A leucine at the center of a run of three, on a loop of Exosporium protein C from Bacillaceae, marked the site where a nanobody was modelled against this target.

Target sequence: MAKQIFGFGSSVPTSASESLNRTIPMTPQSIKLAAFGLFVPNQSNNVLLNATVGVKATALTPTALFTIFRNSAVIFTTRITLDEDVGDFQTISFQAIETNAPGGYHSYSVRVELDSSLLLDQAEVIGPITFSGYSIG

Starting nanobody: QVQLVESGGGLVQAGGSLRLSCTASGRTFSIHSRAWFRQAPGKEREFLATVRMKRGKTYYMDSVKGRFTISRDKGKNTVYLQMDSLKPEDTAVYYCTAITLEGGKKYYWGQGTQVTVSS

Co-folded model of the target and the binder:
Amino acid sequence: MAKQIFGFGSSVPTSASESLNRTIPMTPQSIKLAAFGLFVPNQSNNVLLNATVGVKATALTPTALFTIFRNSAVIFTTRITLDEDVGDFQTISFQAIETNAPGGYHSYSVRVELDSSLLLDQAEVIGPITFSGYSIG
Amino acid sequence: QVQLVESGGGLVQAGGSLRLSCTASGRTFSIHSRAWFRQAPGKEREFLATVRMKRGKTYYMDSVKGRFTISRDKGKNTVYLQMDSLKPEDTAVYYCTAITLEGGKKYYWGQGTQVTVSS
Repeated sequence: MAKQIFGFGSSVPTSASESLNRTIPMTPQSIKLAAFGLFVPNQSNNVLLNATVGVKATALTPTALFTIFRNSAVIFTTRITLDEDVGDFQTISFQAIETNAPGGYHSYSVRVELDSSLLLDQAEVIGPITFSGYSIG
Repeated sequence: QVQLVESGGGLVQAGGSLRLSCTASGRTFSIHSRAWFRQAPGKEREFLATVRMKRGKTYYMDSVKGRFTISRDKGKNTVYLQMDSLKPEDTAVYYCTAITLEGGKKYYWGQGTQVTVSS
């Protein structure tokens, strides 16, 4: 049986590396990177989400936490530890799958923050930022 | 683990110099960077300087830049803090750290060494 795509949503604030210099705040503050709306039919409860975010450590070895929300609910988290000496920019790509999404129209968003640190770790979002999702059944 | 032992603290006159040492043992090959902190009475612990073990890159807080120098001797698993032009406000317990990234960021601490700067 072939699967079907019942909906698609996307947000692409920027497609280019080094197109931004947005400071990533330290927890508990965060910044919203992208968001889109997606309709999930009652008969389709699988949502596939994809994100690609360019980041750069600007001091020491910050750890960035990325969080995906459906509306106000956390549905996915991932971490990357950056190192100022490894390179001028790094790109993280991640996929999230929600297998029991409720039916209806939802706002999916992705946010980023830094873990707290004893040293003065610093990082920026430098682009790209792409965020998309599919309702699949 | 990683174990760290500091030495070289003591009493010194204002304007004088001291060199602190910190020797690492245990799983020293996993150490990404070493750092120095200090804690004065009634104050929070303050980061001072760090050095990368692989490439030797250093970072200093403005409060000590130009007066303190962090360095390493890879052969002895030892890092140093050379403290020059000491002031009474530098009086504190000095701590060295080792930072590892493998398996998550983790800090290892020495026991501390007292530095007292008299006028």

That leucine, L119, lay against binder residues F37, F47, T50, I99 and Y107. Nearby, target L60 and T61 met binder Y59 and L101, respectively, while the target's acidic loop, D83 to D85, paired with binder R52 and K57. All structures and changes in binding described here were computed, and none was checked by experiment. Each candidate introduced substitutions into the baseline, the best nanobody up to that point.

## Candidate 1

I99→F, in CDR3, was computed to be strongly unfavorable. Isoleucine had rested against target L119, whereas the phenylalanine variant could not be placed reliably. The ring may have been too bulky for that space.

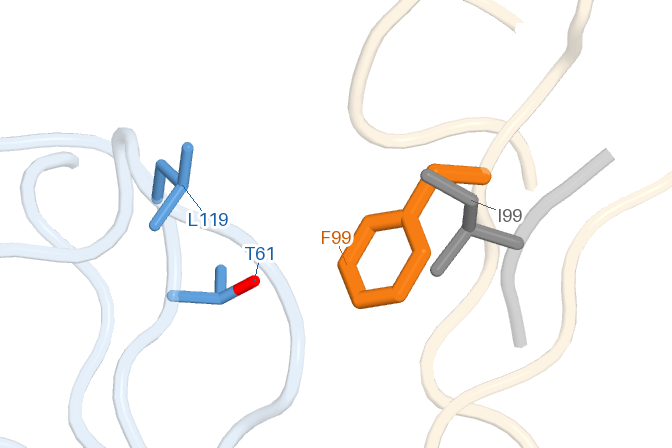
I99→F is shown with the old side chain in gray, the new one in orange, and target T61 and L119 in blue. The close-ups each come from a single predicted structure, whose polar contacts are dashed; the description keeps to bonds found in a majority of the models.

## Candidate 2

T50→V, in CDR2, came out ahead in the prediction and entered the baseline. Threonine had touched target L119, while valine leaned on target L60. Binder F47 also gained target L120, and binder R52 added packing on target L60 and a salt bridge to E84. Exchanging a hydroxyl for a methyl probably suited these leucine-rich surroundings without adding much bulk.

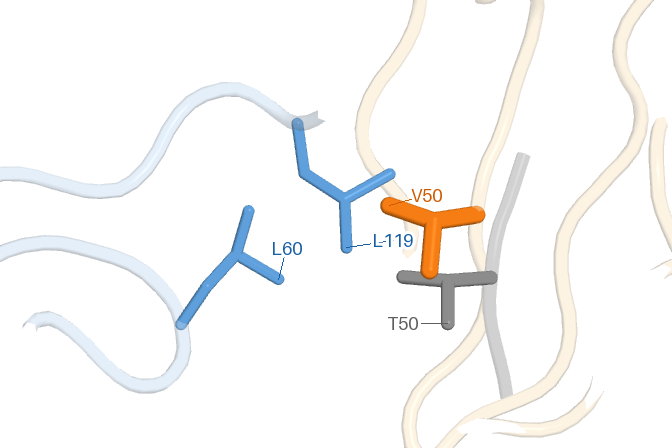
T50→V is shown with target L60 and L119.

## Candidate 3

The predicted effect of H32→S + L101→Q was positive, and both were kept. In CDR1, histidine had touched target T61 and hydrogen-bonded to D83, but serine made no lasting contact. In CDR3, glutamine lay against target T61 just as leucine had. The contacts did not explain the gain, and neither substitution could be credited alone.

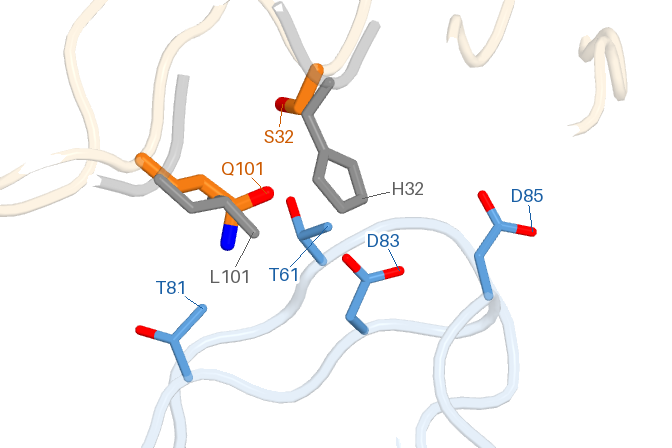
H32→S + L101→Q is shown with target T61, T81, D83 and D85.

## Candidate 4

Y59→G, in CDR2, fell far behind the baseline in the prediction. Tyrosine had covered target A59, L60 and E84 and hydrogen-bonded to E84, whereas glycine only grazed target L120. Binder F37, F47 and I99 all lost target L119 as the packing rearranged, suggesting that the ring had helped position the wider interface.

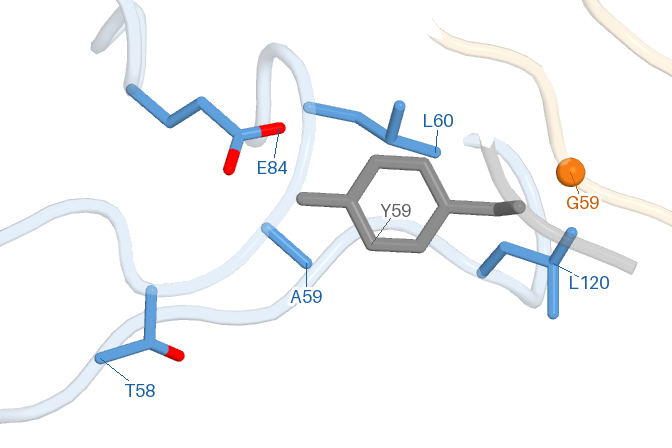
Y59→G is shown with target A59, L60, E84 and L120.

## Candidate 5

R55→K, in CDR2, left predicted binding about the same, so arginine stayed. Lysine still touched target D85 but lacked arginine's salt bridge to it, an interaction that apparently added little.

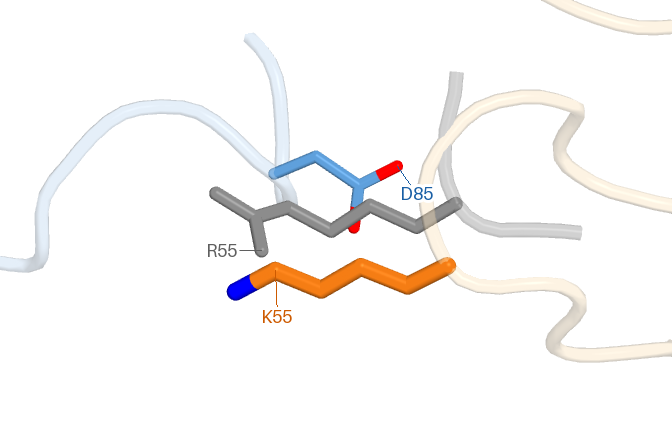
R55→K is shown beside target D85.

## Candidate 6

Q101→I was predicted to boost binding and was carried forward. Glutamine had packed only on target T61, while isoleucine also reached target T81 and D83. Its branched hydrocarbon probably fitted the nonpolar parts of these residues, since even a polar side chain such as threonine offers a methyl group for packing.

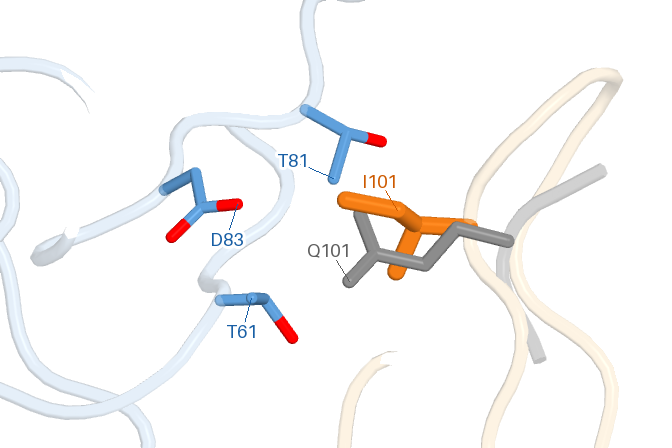
Q101→I is shown with target T61, T81 and D83.

## Candidate 7

Y59→Q was computed to be unfavorable. Glutamine kept contact with target L60 but gave up target A59 and E84, including the hydrogen bond. A flexible amide seemed a poor replacement for a broad, rigid ring.

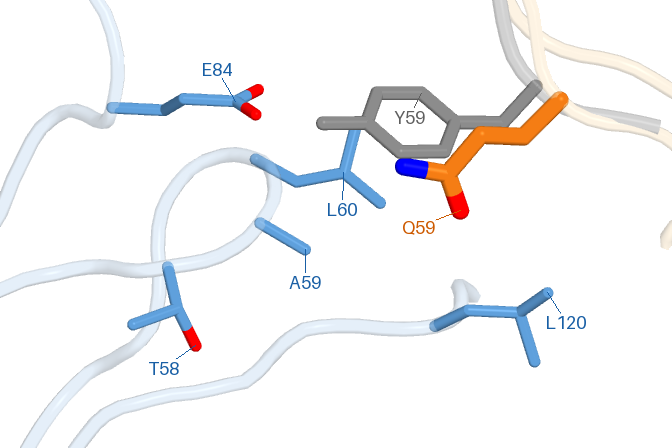
Y59→Q is shown with target A59, L60 and E84.

## Candidate 8

For R52→D, in CDR2, the predicted effect was strongly negative. Arginine had formed salt bridges with target D83, E84 and D85 and packed on L60. With aspartate, no dependable arrangement of the complex emerged. A short, negative side chain facing an acidic loop probably turned attraction into repulsion.

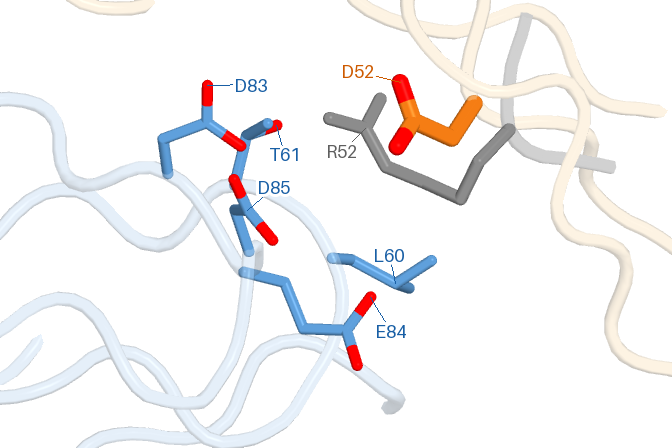
R52→D is shown with target L60, D83, E84 and D85.

## Candidate 9

R55→K, now on the baseline containing I101, was again neutral in the prediction and was not adopted. As before, packing on target D85 survived while the salt bridge disappeared.

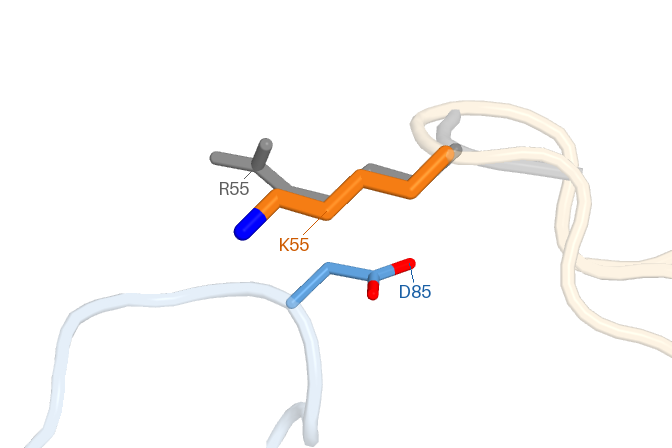
R55→K is shown next to target D85.

## Candidate 10

I99→L + I101→Y was predicted to diminish binding sharply. Residue 99 moved from target L119 to T61. Tyrosine at 101 kept target T81 and hydrogen-bonded to D83, but left T61. Elsewhere, binder F47 shifted from target L119 to L118, and binder K105 lost a hydrogen bond to target T61 and its salt bridge to D121. New hydrogen bonds to target T63 and S117 evidently did not compensate, and this candidate could not separate the two substitutions' effects.

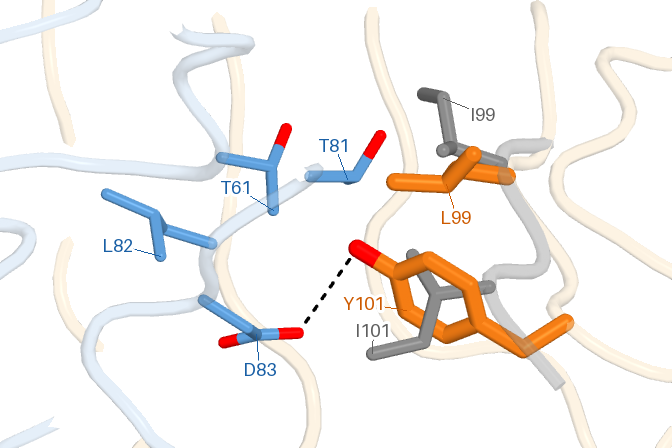
I99→L + I101→Y is shown with target T61, T81 and D83, with the old binder overlaid on the new pose.

## Candidate 11

R55→Q + Y107→V came out behind in the prediction. Glutamine lost the salt bridge to target D85 and scarcely reached that residue. In CDR3, tyrosine had packed on target L118 and hydrogen-bonded to its backbone, while the shorter valine found no stable partner. Either loss could have contributed.

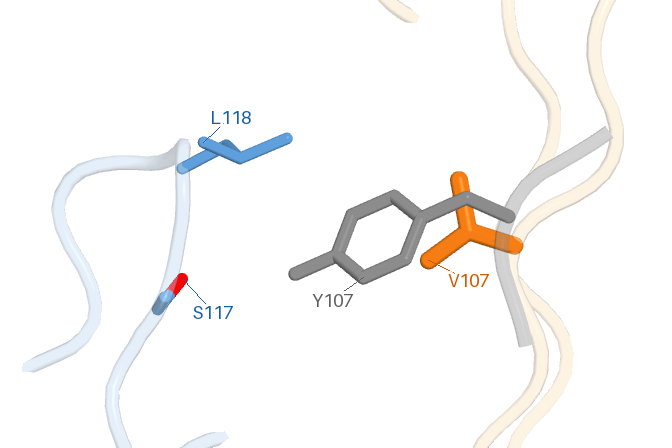
Y107→V is shown with target S117 and L118.

## Candidate 12

Y107→R was computed to be highly unfavorable. Arginine merely brushed target L118 and made no backbone hydrogen bond. Binder W109 also lost target L118, and binder F47 and I99 lost target L119, although some new contacts formed elsewhere. A charged, flexible side chain probably could not cover the leucine loop as the ring had.

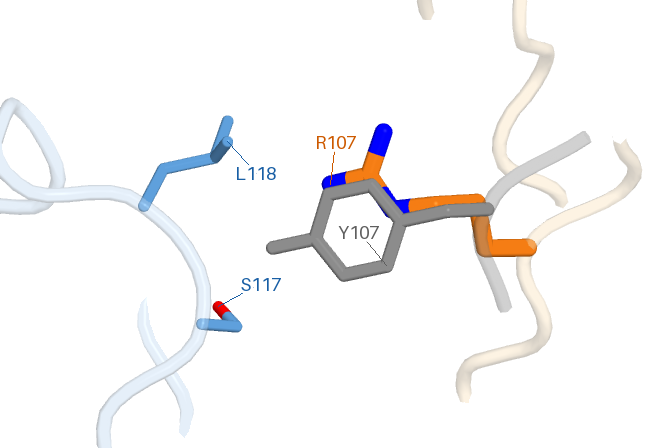
Y107→R is shown with target S117 and L118.

## Candidate 13

Y59→F had a negative predicted effect. Removing only the hydroxyl abolished the hydrogen bond to target E84, and the ring left target A59, L60 and E84 for L120. The hydroxyl may therefore have helped hold the tyrosine ring in place.

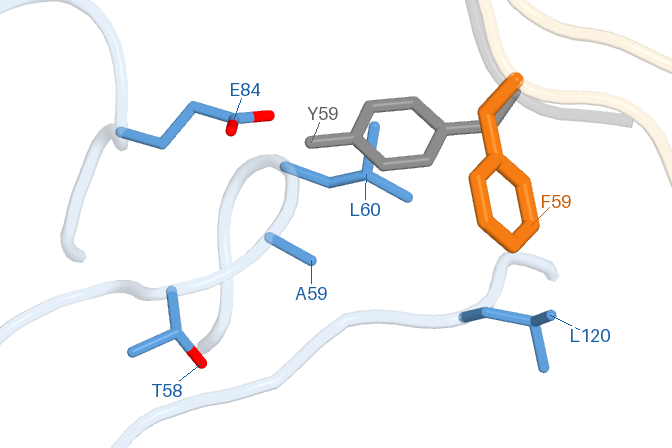
Y59→F is shown with target A59, L60, E84 and L120.

## Candidate 14

I101→M came out roughly level with the baseline in the prediction, and isoleucine remained. Methionine kept target T61 and T81 but not D83, and binder Y107 lost its hydrogen bond to the backbone of target L118. Nonpolar packing on the threonines seemed to matter more than either lost contact.

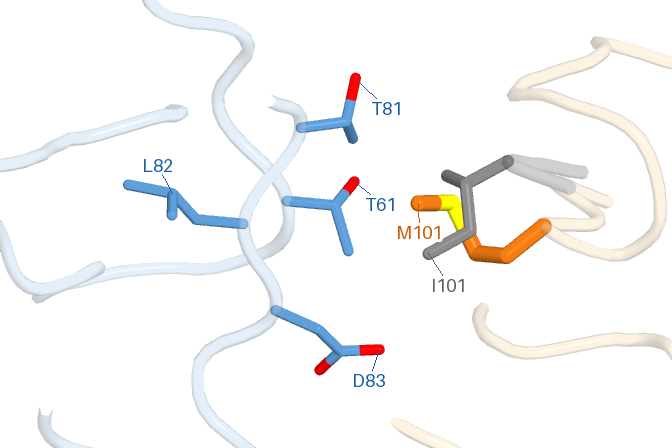
I101→M is shown with target T61, T81 and D83.

## Candidate 15

I99→L on its own was predicted to diminish binding. Leucine left target L119 and made only glancing contact with T61. Binder F47 again shifted to target L118, binder K105 traded a hydrogen bond from target T61 to T63, and binder Y107 lost its backbone hydrogen bond. Because leucine and isoleucine are isomers, the position of the branch probably mattered. This substitution may also have explained part of the loss in candidate 10.

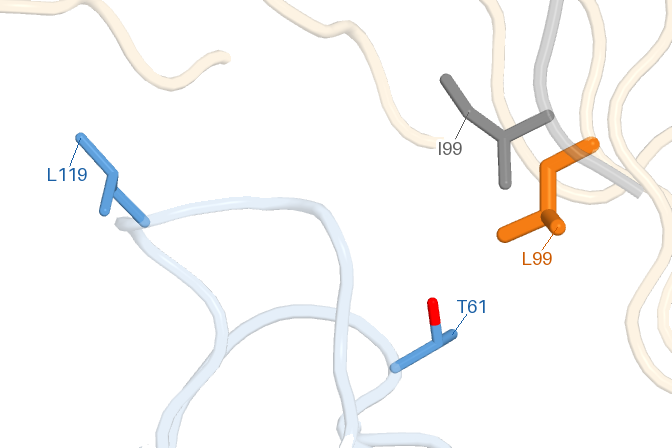
I99→L is shown with target T61 and L119.

## Candidate 16

Y59→W + Y107→T finished far behind in the prediction. Tryptophan preserved packing on target A59, L60 and E84 but not the hydrogen bond, and threonine lost hold of target L118. Binder R52 also lost its salt bridge to target E84, although it and binder R55 made new contacts with the acidic loop. The cost could not be assigned to either substitution alone.

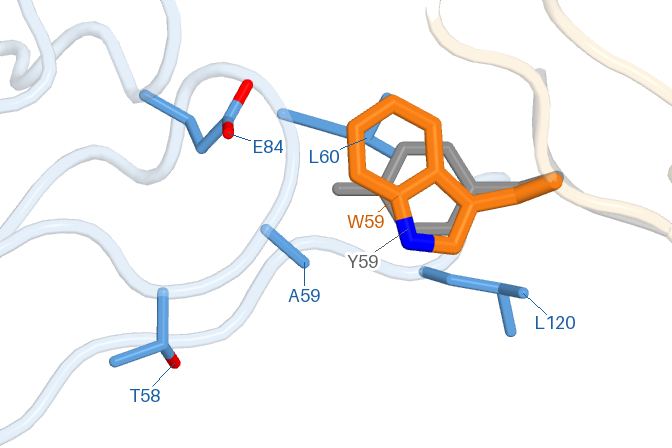
Y59→W is shown with target A59, L60 and E84.

## What the predictions favored

The best design was candidate 6, which carried H32→S + T50→V + L101→I relative to the start. Its predicted binding was far better than that of the starting nanobody, and its interface was modelled with moderate confidence.

Final nanobody: QVQLVESGGGLVQAGGSLRLSCTASGRTFSISSRAWFRQAPGKEREFLAVVRMKRGKTYYMDSVKGRFTISRDKGKNTVYLQMDSLKPEDTAVYYCTAITIEGGKKYYWGQGTQVTVSS

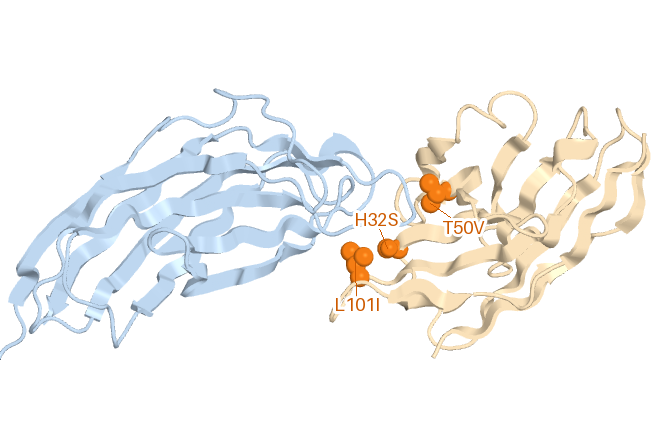
The final complex is shown with the target in pale blue, the binder in pale orange, and side chains that differ from the start as orange spheres.

The predictions favored a closely fitted nonpolar surface over target L118 to L120. Binder I99 and Y107 supplied it together with framework F37, F47, M61 and W109, although those framework positions were never varied. Valine was preferred to threonine at binder position 50, beside target L60, and isoleucine or methionine suited position 101, against target T61 and T81.

Around this core, the favored design set positive charge against the target's acids, with binder R52 facing target D83 to D85 and the untested binder K105 facing target D121. Binder position 55 accepted either arginine or lysine. At position 59, tyrosine outperformed every replacement, probably because it combined ring packing with a hydrogen bond to target E84.

The predictions argued against an acid at binder position 52, a bulkier or differently branched side chain at 99, and the loss of tyrosine at 59 or 107.